Q: What is the target, and where does the binder sit?

A: The target is the probable cyclic pyranopterin monophosphate synthase (MoaC) of Pyrobaculum aerophilum. The binder, a nanobody, is modelled against a site made of loops and parts of helices and strands. All structures and binding effects here are computed and would need confirming by experiment.

Q: I have both sequences, numbered sequentially rather than by an antibody scheme.

Target: MIVDISKKPDVFRYARASANADVKKCNTAVAAKAATVASRYLPFLHPLPLSATAWCKDGKFYVEGIAHWQTGVEMDVLFGVLVGLLGSGAVKIENLRVEIKQKQTTPPIIENVNTSEAPITREGDLVASAYGRMKVVNLDIVKNPVEKGHPIYAAQTAAALNAKRLCELLGGPCPSVQHFKIEIITSDSVEVRTFIKARDITPAPEALFSAGVALLTIWDMIKKYEKDENGQYPYTYISELHLD

Starting nanobody: EVQLVESGGGLVQPGGSLTLSCAASGFTFSSYWLAWYRQAPGKKRELVAGISSGGDTLYMDSVKGRFTISRDNAKNSVYLQMNSLRAEDTAVYYCAAEYGDEYIDYWGQGTLVTVSS

Computed backbone of the complex, before any changes:
């Protein structure tokens, strides 16, 4: 279910997300663009008119977003970080998290940042597997239906659909997916493993993307239970996401 | 002015029962997700149970089968029936209300539940 927001007022919504990754050159243009279209990929996000900015500093990749709208923008900027890192050639991503989210009645101050692009290369094996782990406060909620639906089943569906859709965001040739498999385990955290076979070009980015989309879909479905009393996520984040 | 006022807390022996009530005013109660949170001394505030505007319920594993959340939209009230109480249930219990998948919009002041022999 996409939650009813029809009675919410427009206010300025700000969020900043980050992750650690070892990349040679940051694709901040792809990250900023992906954040603006995140609701097309994460199935329960409300569309909104997002302005987004991305940058890299000291081994971290950042996306911030601003909207004057009815819903927060933290899931959109998390998605931007994920896609930006994949567009930067990352094969290992750590600590994908919301650094801060805010709402306010006056416009936030926007910092100036440079944009950059990186070439996207598709060399590698035609079979790929990825692993992801997300820390959550309320693991029990992930195991049960919530207002939006069942988090695990929704994540499996979203990942399968999105396994074919990363190239819409990155550009270039798309892998012809011949097989996709996903497993989600709830131990002391939420763990995901994806497996993809493709015909002509490596699906390694799609293995990572589909795993990340699964975790972000779960996060979005449970996010009201994960927030602390100040509306922040001090204990909820994707701790690791990498190729096997 | 929005108010959430909890009542029904107190001292109870292990294995005992309590009913918490939360009376709400100043907003459209029937449209809101309602929940009970608790905070034990030295611990972070945690969700206990929630109930959607449509009446769908959610329970944490630590309370499932022992606690029951309910709402009465005619009385603008949400309840927590607590049975088979244990020492680890000792906490300040807070009523919470949320609309539209955002922050908790409103918090009550809390009511203390102490479970001890």
């Amino acid at each position: 279910m996409i939650v009813d927001i029809s009675k919410k007022p427009d206010v300025f919504r700000y969020a900043r997300a980050s992750a650690n990754a070892d990349v040679k050159k940051c694709n901040t243009a792809v990250a900023a663009k992906a954040a603006t279209v995140a609701s097309r990929y994460l199935p329960f996000l409300h569309p909104l008119p997002l302005s987004a900015t991305a940058w890299c500093k000291d081994g971290k990749f950042y996306v911030e977003g601003i909207a004057h709208w009815q819903t927060g923008v933290e899931m959109d900027v998390l998605f931007g970080v994920l896609v930006g890192l994949l567009g930067s050639g990352a094969v290992k991503i750590e600590n994908l998290r919301v650094e801060i989210k805010q709402k306010q009645t006056t416009p936030p101050i926007i910092e100036n940042v440079n944009t950059s692009e990186a070439p996207i290369t598709r060399e590698g094996d035609l079979v790929a597997s990825a692993y992801g782990r997300m820390k959550v406060v309320n693991l029990d909620i992930v195991k049960n239906p919530v207002e939006k639906g069942h988090p695990i089943y929704a994540a499996q569906t979203a990942a399968a659909l999105n396994a074919k859709r990363l190239c819409e965001l990155l550009g270039g040739p798309c892998p012809s997916v011949q097989h996709f498999k996903i497993e989600i385990i709830t131990s002391d955290s939420v763990e995901v493993r994806t497996f993809i076979k493709a015909r002509d070009i490596t699906p390694a980015p799609e293995a990572l993307f589909s795993a990340g989309v699964a975790l972000l879909t779960i996060w979005d479905m449970i996010k009201k239970y994960e927030k602390d009393e100040n509306g922040q996520y001090p204990y909820t984040y994707i701790s690791e996401l990498h190729l096997d | 002015e929005v108010q959430l006022v909890e009542s029904g807390g107190g001292l109870v022996q292990p294995g005992g029962s309590l009913t918490l009530s939360c009376a709400a005013s100043g907003f459209t109660f029937s449209s809101y997700w309602l929940a009970w949170y608790r905070q034990a001394p030295g611990k972070k505030r945690e969700l206990v149970a929630g109930i959607s505007s449509g009446g769908d319920t959610l329970y944490m594993d630590s309370v499932k089968g022992r606690f029951t959340i309910s709402r009465d939209n005619a009385k603008n009230s949400v309840y927590l029936q607590m049975n088979s109480l244990r020492a680890e249930d000792t906490a300040v219990y807070y009523c919470a209300a949320e609309y539209g998948d955002e922050y908790i919009d409103y918090w009550g002041q809390g009511t203390l539940v102490t479970v001890s022999s």

In the first round, does G50Y/D61K/E102D give the target a stronger partner?

A: No, a weaker one is predicted. In the starting binder, Gly50 in CDR2 has no steady contact, framework Asp61 touches target Asp140, and Glu102 in CDR3 forms salt bridges with target Lys8, Arg13 and Lys103. The variant cannot be placed reliably, so contacts don't explain the loss.

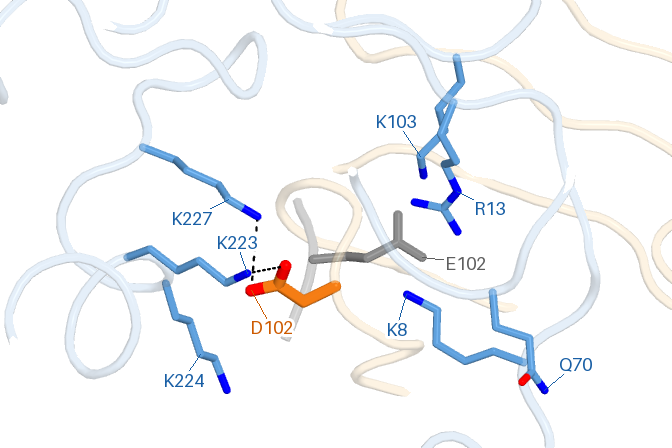
E102D is shown with the old side chain gray, the new one orange, and target residues including Lys8, Arg13 and Lys103 blue. Throughout, dashed lines are the polar contacts of just the one model drawn; the text counts only contacts that most of the models share.

Q: Back on the starting design, does E98D/E102S lose affinity?

A: Yes, predicted affinity is lost. Shortening binder Glu98 may strain its salt bridge to target Lys224, and Ser102 has no charge to offer its basic neighbours. Both are inferences, as the new pose is uncertain.

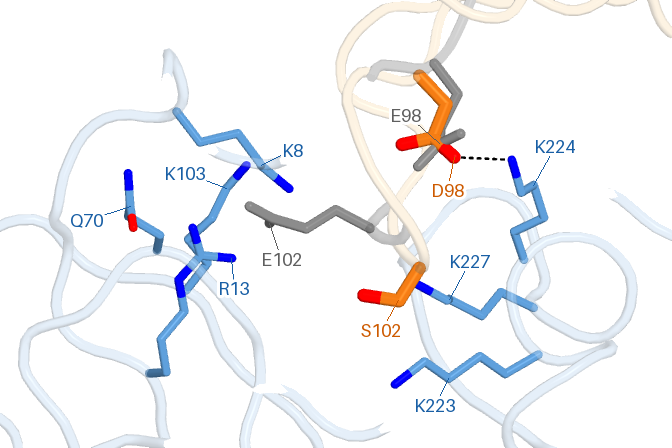
E98D/E102S is shown with target Lys8, Arg13, Lys103 and Lys224.

Q: Is L58Y/E102S worse at binding than the start?

A: Yes, it is predicted to be worse. Binder Leu58 rests against target Ile141 and Tyr225, where tyrosine would need more room. The acid at 102 also goes, and without a dependable pose neither mutation can be singled out.

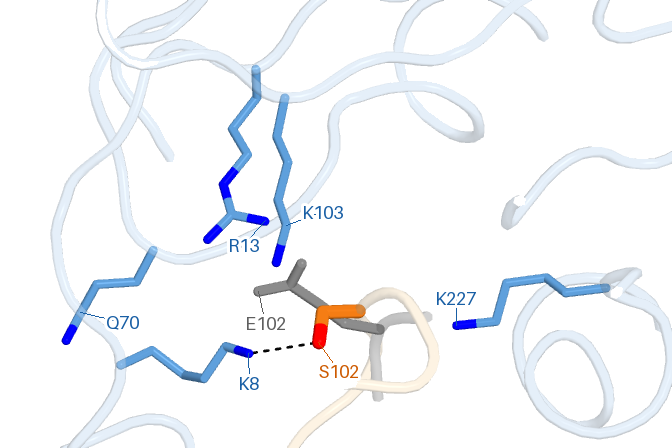
E102S is shown with target Lys8, Arg13 and Lys103.

Q: True or false: with D101E/E102S, the nanobody no longer binds as well as the start.

A: True, it is expected to bind less well. Binder Asp101 pairs with target Lys148 and Lys223. Glutamate keeps that charge, so suspicion falls on Ser102, though no trustworthy pose supports this.

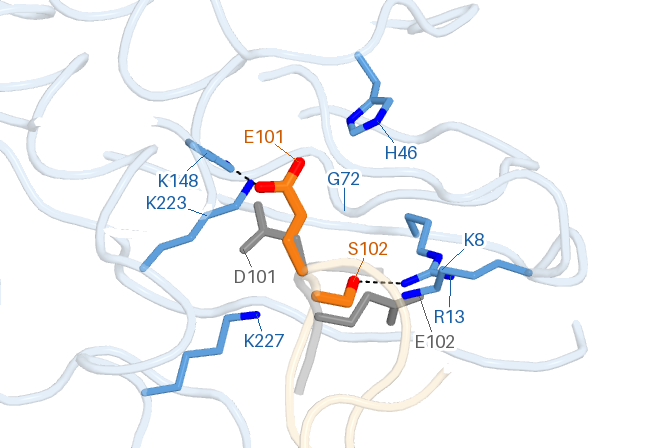
D101E/E102S is shown with target Lys8, Arg13, Lys148 and Lys223.

Q: Does Y103W leave binding unchanged?

A: No, predicted binding goes up, making this the best design so far. Binder Tyr103 lies against target Lys103 and Gly231. Tryptophan keeps those contacts and also reaches target Lys101 and Lys227, plausibly because its broader ring can cover more of the lysines' hydrocarbon stems. Nearby, binder Glu102 gains a hydrogen bond to the backbone of target Gly72, while binder Asp101 loses its packing against target Lys223.

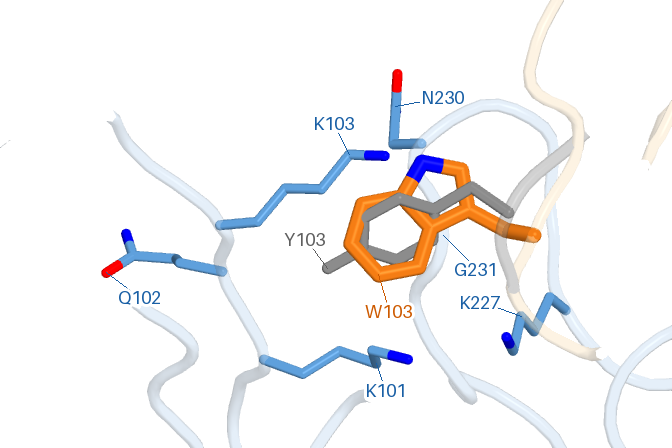
Y103W is shown with target Lys101, Lys103, Lys227 and Gly231.

Q: From that design, is L58W/E102S/W103Y predicted to strengthen or weaken binding?

A: It is predicted to weaken it. The binder gives up Trp103, puts a bulky ring at 58, and loses the Glu102 charge that now pairs with target Arg13 and Lys101. Any of these could matter, and the new contacts are unresolved.

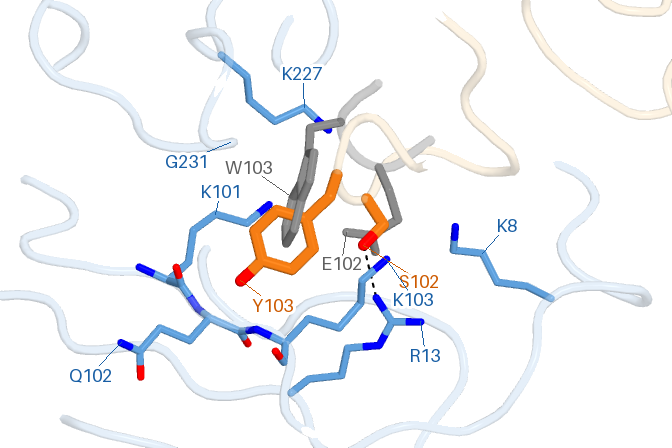
E102S/W103Y is shown with target Arg13, Lys101, Lys103 and Lys227.

Q: Does W33A/S52H/D101L make a stronger partner than the best design so far?

A: No, a far weaker one is predicted. Binder Trp33 in CDR1 leans on target Lys224 and Tyr225, while binder Ser52 only grazes target Glu147. Alanine removes most of that packing surface, and leucine cannot replace the salt bridges of binder Asp101. These are plausible costs, but no reliable pose emerges.

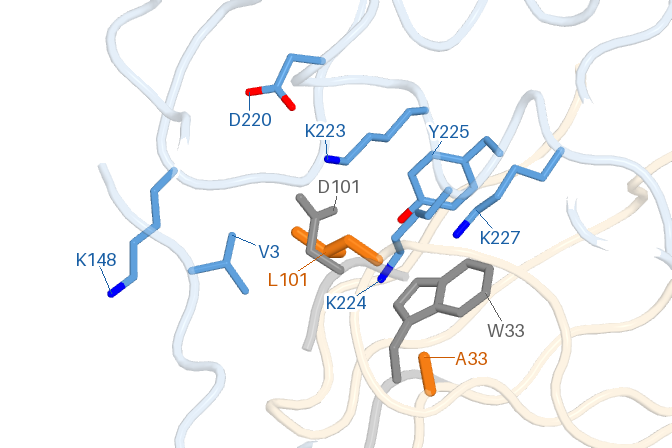
W33A/D101L is shown with target Lys148, Lys223, Lys224 and Tyr225.

Q: Does E102S/W103Y lose affinity relative to the Trp103 design?

A: Probably, though the prediction leaves some doubt. Binder Ser102 loses the salt bridges and merely brushes target Lys8, Lys224 and Lys227. Binder Tyr103 settles against target Lys227, Asp228 and Glu229, which suggests the acid at 102 helps position its neighbour.

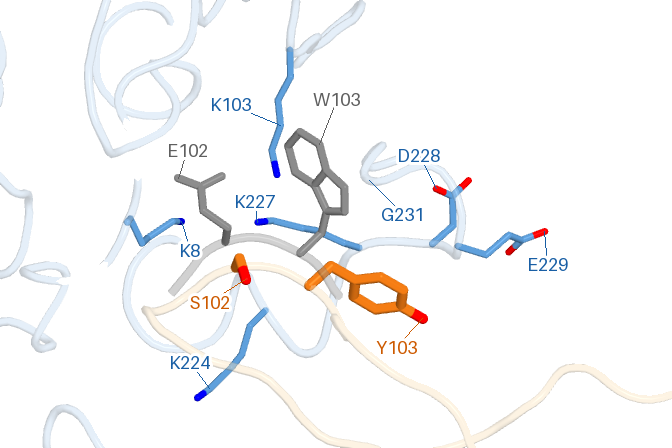
E102S/W103Y is shown with target Lys8, Lys227, Asp228 and Glu229.

Q: Is E102D/W103Y worse at binding than the best design so far?

A: No, their predicted binding is comparable, and the Trp103 design stays. Binder Asp102 forms salt bridges with target Lys8, Arg13 and Lys101, while binder Tyr103 lies along target residues 101 to 103 and hydrogen bonds to the backbone of Gln102. The shorter acid seems to make up for losing tryptophan, so it is unlikely to explain the first round's loss by itself.

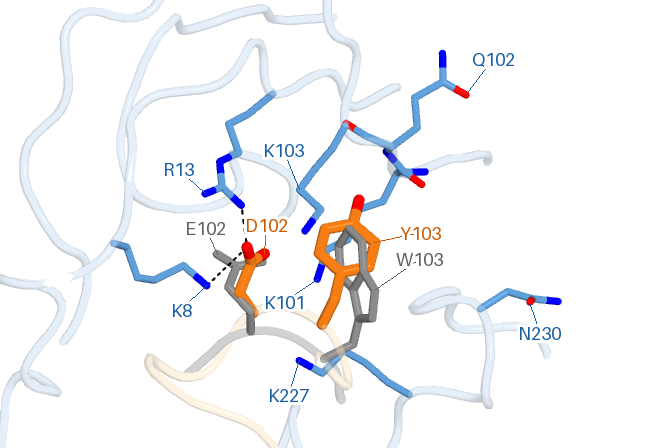
E102D/W103Y is shown with target Lys8, Arg13, Lys101 and Gln102.

Q: True or false: with D101Y/E102S/W103S, the nanobody no longer binds as well as the Trp103 design.

A: True, it is computed to bind far less well. CDR3 loses two adjacent acids and the ring beside them. Its new placement is unclear, but removing salt bridges and packing together is a likely cause.

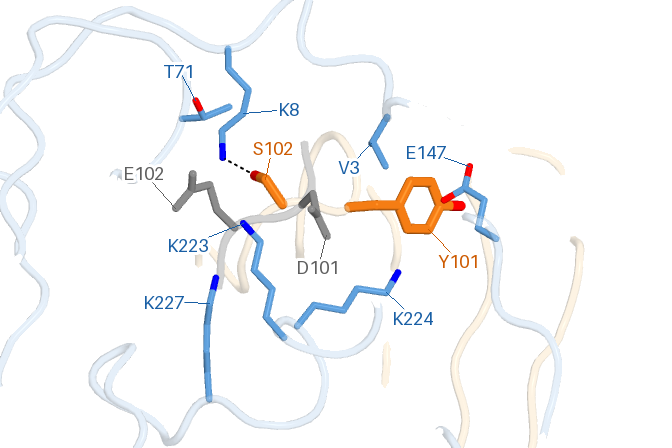
D101Y/E102S is shown with target Lys8, Lys223, Lys224 and Lys227.

Q: Does W33D/G50Y/D56S/L58V/E102D leave binding unchanged?

A: No, predicted binding rises greatly, and all five mutations are carried forward. Binder Tyr50 takes over the packing against target Lys224 and Tyr225 that Trp33 provided. Binder Asp33 forms a salt bridge with target Lys224, despite the like charge of target Glu147 nearby, and binder Glu98 switches to target Lys227.

Binder Val58 keeps leucine's partners, Asp102 pairs with target Lys8 and Arg13, and position 56 has no steady contact before or after. No mutation is isolated, but Tyr50 may need the room Trp33 vacates, which would fit the first round's loss with both rings present.

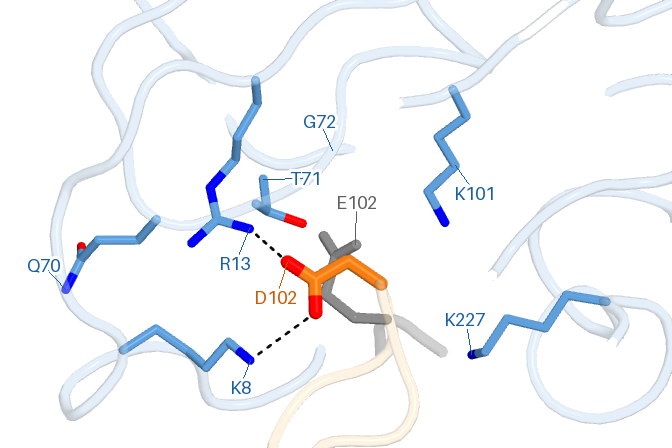
E102D is shown with target Lys8, Arg13 and Lys101.

Q: On this new design, is S56Y/D61K/D101E/W103Y predicted to strengthen or weaken binding?

A: It is predicted to strengthen it, and becomes the best design so far. Binder Tyr56 reaches target Val146 and Glu147, and binder Ser52 gains a hydrogen bond to that glutamate. Binder Lys61 scarcely meets target Asp140, giving up a hydrogen bond but removing a like-charge pairing.

Binder Glu101 keeps the salt bridges to target Lys148 and Lys223. Binder Tyr103 trades tryptophan's hydrogen bond to the backbone of target Asn230 for bonds to that of target Lys101, Gln102 and Lys103. The credit belongs to the set.

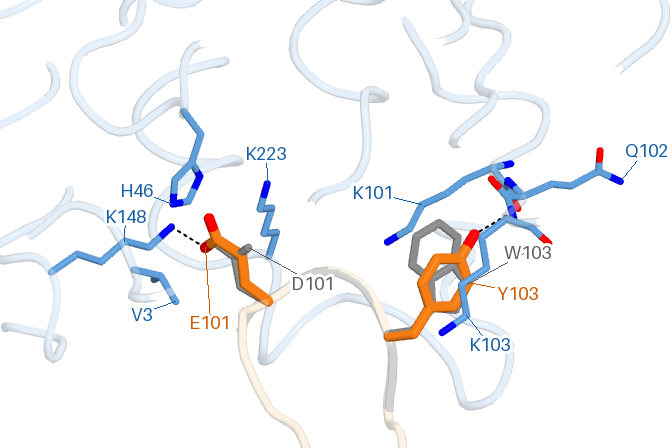
D101E/W103Y is shown with target Lys101, Gln102, Lys103, Lys148 and Lys223.

Q: Does Y56N/T57I/E101Y give the target a stronger partner than that?

A: No, a much weaker one is predicted. Binder Tyr101 still packs against target Val3, Lys223 and Lys224 and adds hydrogen bonds to target Glu147 and Lys224, but the salt bridges disappear. Neutral contacts appear to be a poor substitute here. Binder Asn56 also loses touch with target Val146, while position 57 has no steady contact either way.

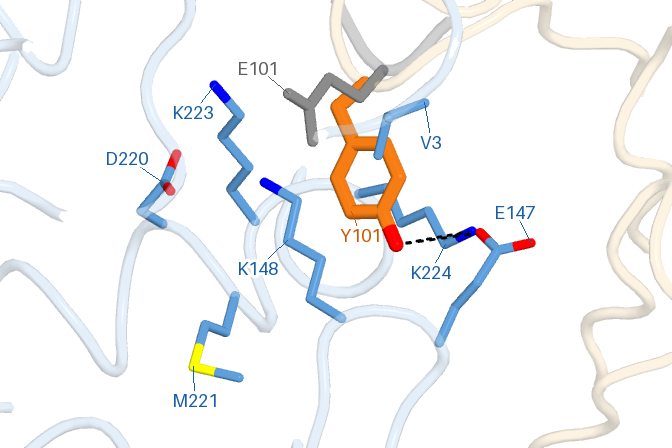
E101Y is shown with target Val3, Glu147, Lys148, Lys223 and Lys224.

Q: Does S53E/Y56N/T57I lose affinity against the best design so far?

A: No, predicted affinity is about the same, and the mutations are not kept. Binder Asn56 touches target Val146 and Glu147 and hydrogen bonds to the latter's backbone, perhaps offsetting the bond that binder Ser52 loses. Binder positions 53 and 57 still make no lasting contact. Since Y56N/T57I is tolerated here, E101Y is the likely cause of the previous round's drop.

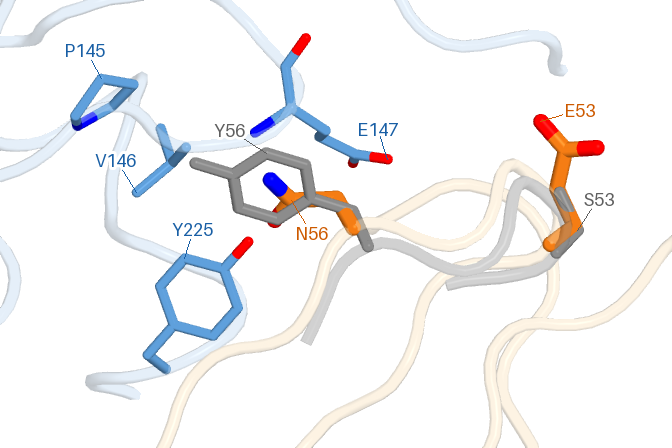
S53E/Y56N is shown with target Pro145, Val146, Glu147 and Tyr225.

Q: Which design is best overall?

A: The one carrying W33D/G50Y/D56Y/L58V/D61K/D101E/E102D, with position 103 back at tyrosine. It is predicted to bind far better than the start, with a confidently modelled interface.

Final nanobody: EVQLVESGGGLVQPGGSLTLSCAASGFTFSSYDLAWYRQAPGKKRELVAYISSGGYTVYMKSVKGRFTISRDNAKNSVYLQMNSLRAEDTAVYYCAAEYGEDYIDYWGQGTLVTVSS

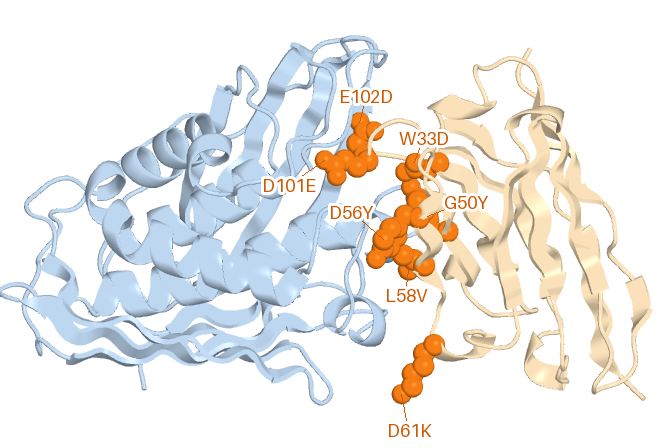
The whole final complex is shown with the target pale blue, the binder pale orange, and side chains that differ from the start as orange spheres.

Q: What does this target want from a binder?

A: The predictions favor acids facing its lysines and arginine, flanked by aromatic rings. Binder position 101 suits an acid for target Lys148 and Lys223, and position 102 another, probably best as aspartate, for target Lys8 and Arg13. Binder position 103 suits tryptophan for packing, or tyrosine for packing plus hydrogen bonds to the target strand. Binder Tyr99, never varied, lies along target Asp4, Ile5, Lys7 and Lys8.

Outside CDR3, they favor binder Asp33 together with Tyr50 around target Lys224 and Tyr225, an aliphatic residue at 58 against target Ile141, and tyrosine or asparagine at 56 beside target Val146 and Glu147.

Above all, they argue against removing the charge at binder 101 or 102. Large rings at 58 also fare poorly, but appear only alongside E102S, so that warning is less certain.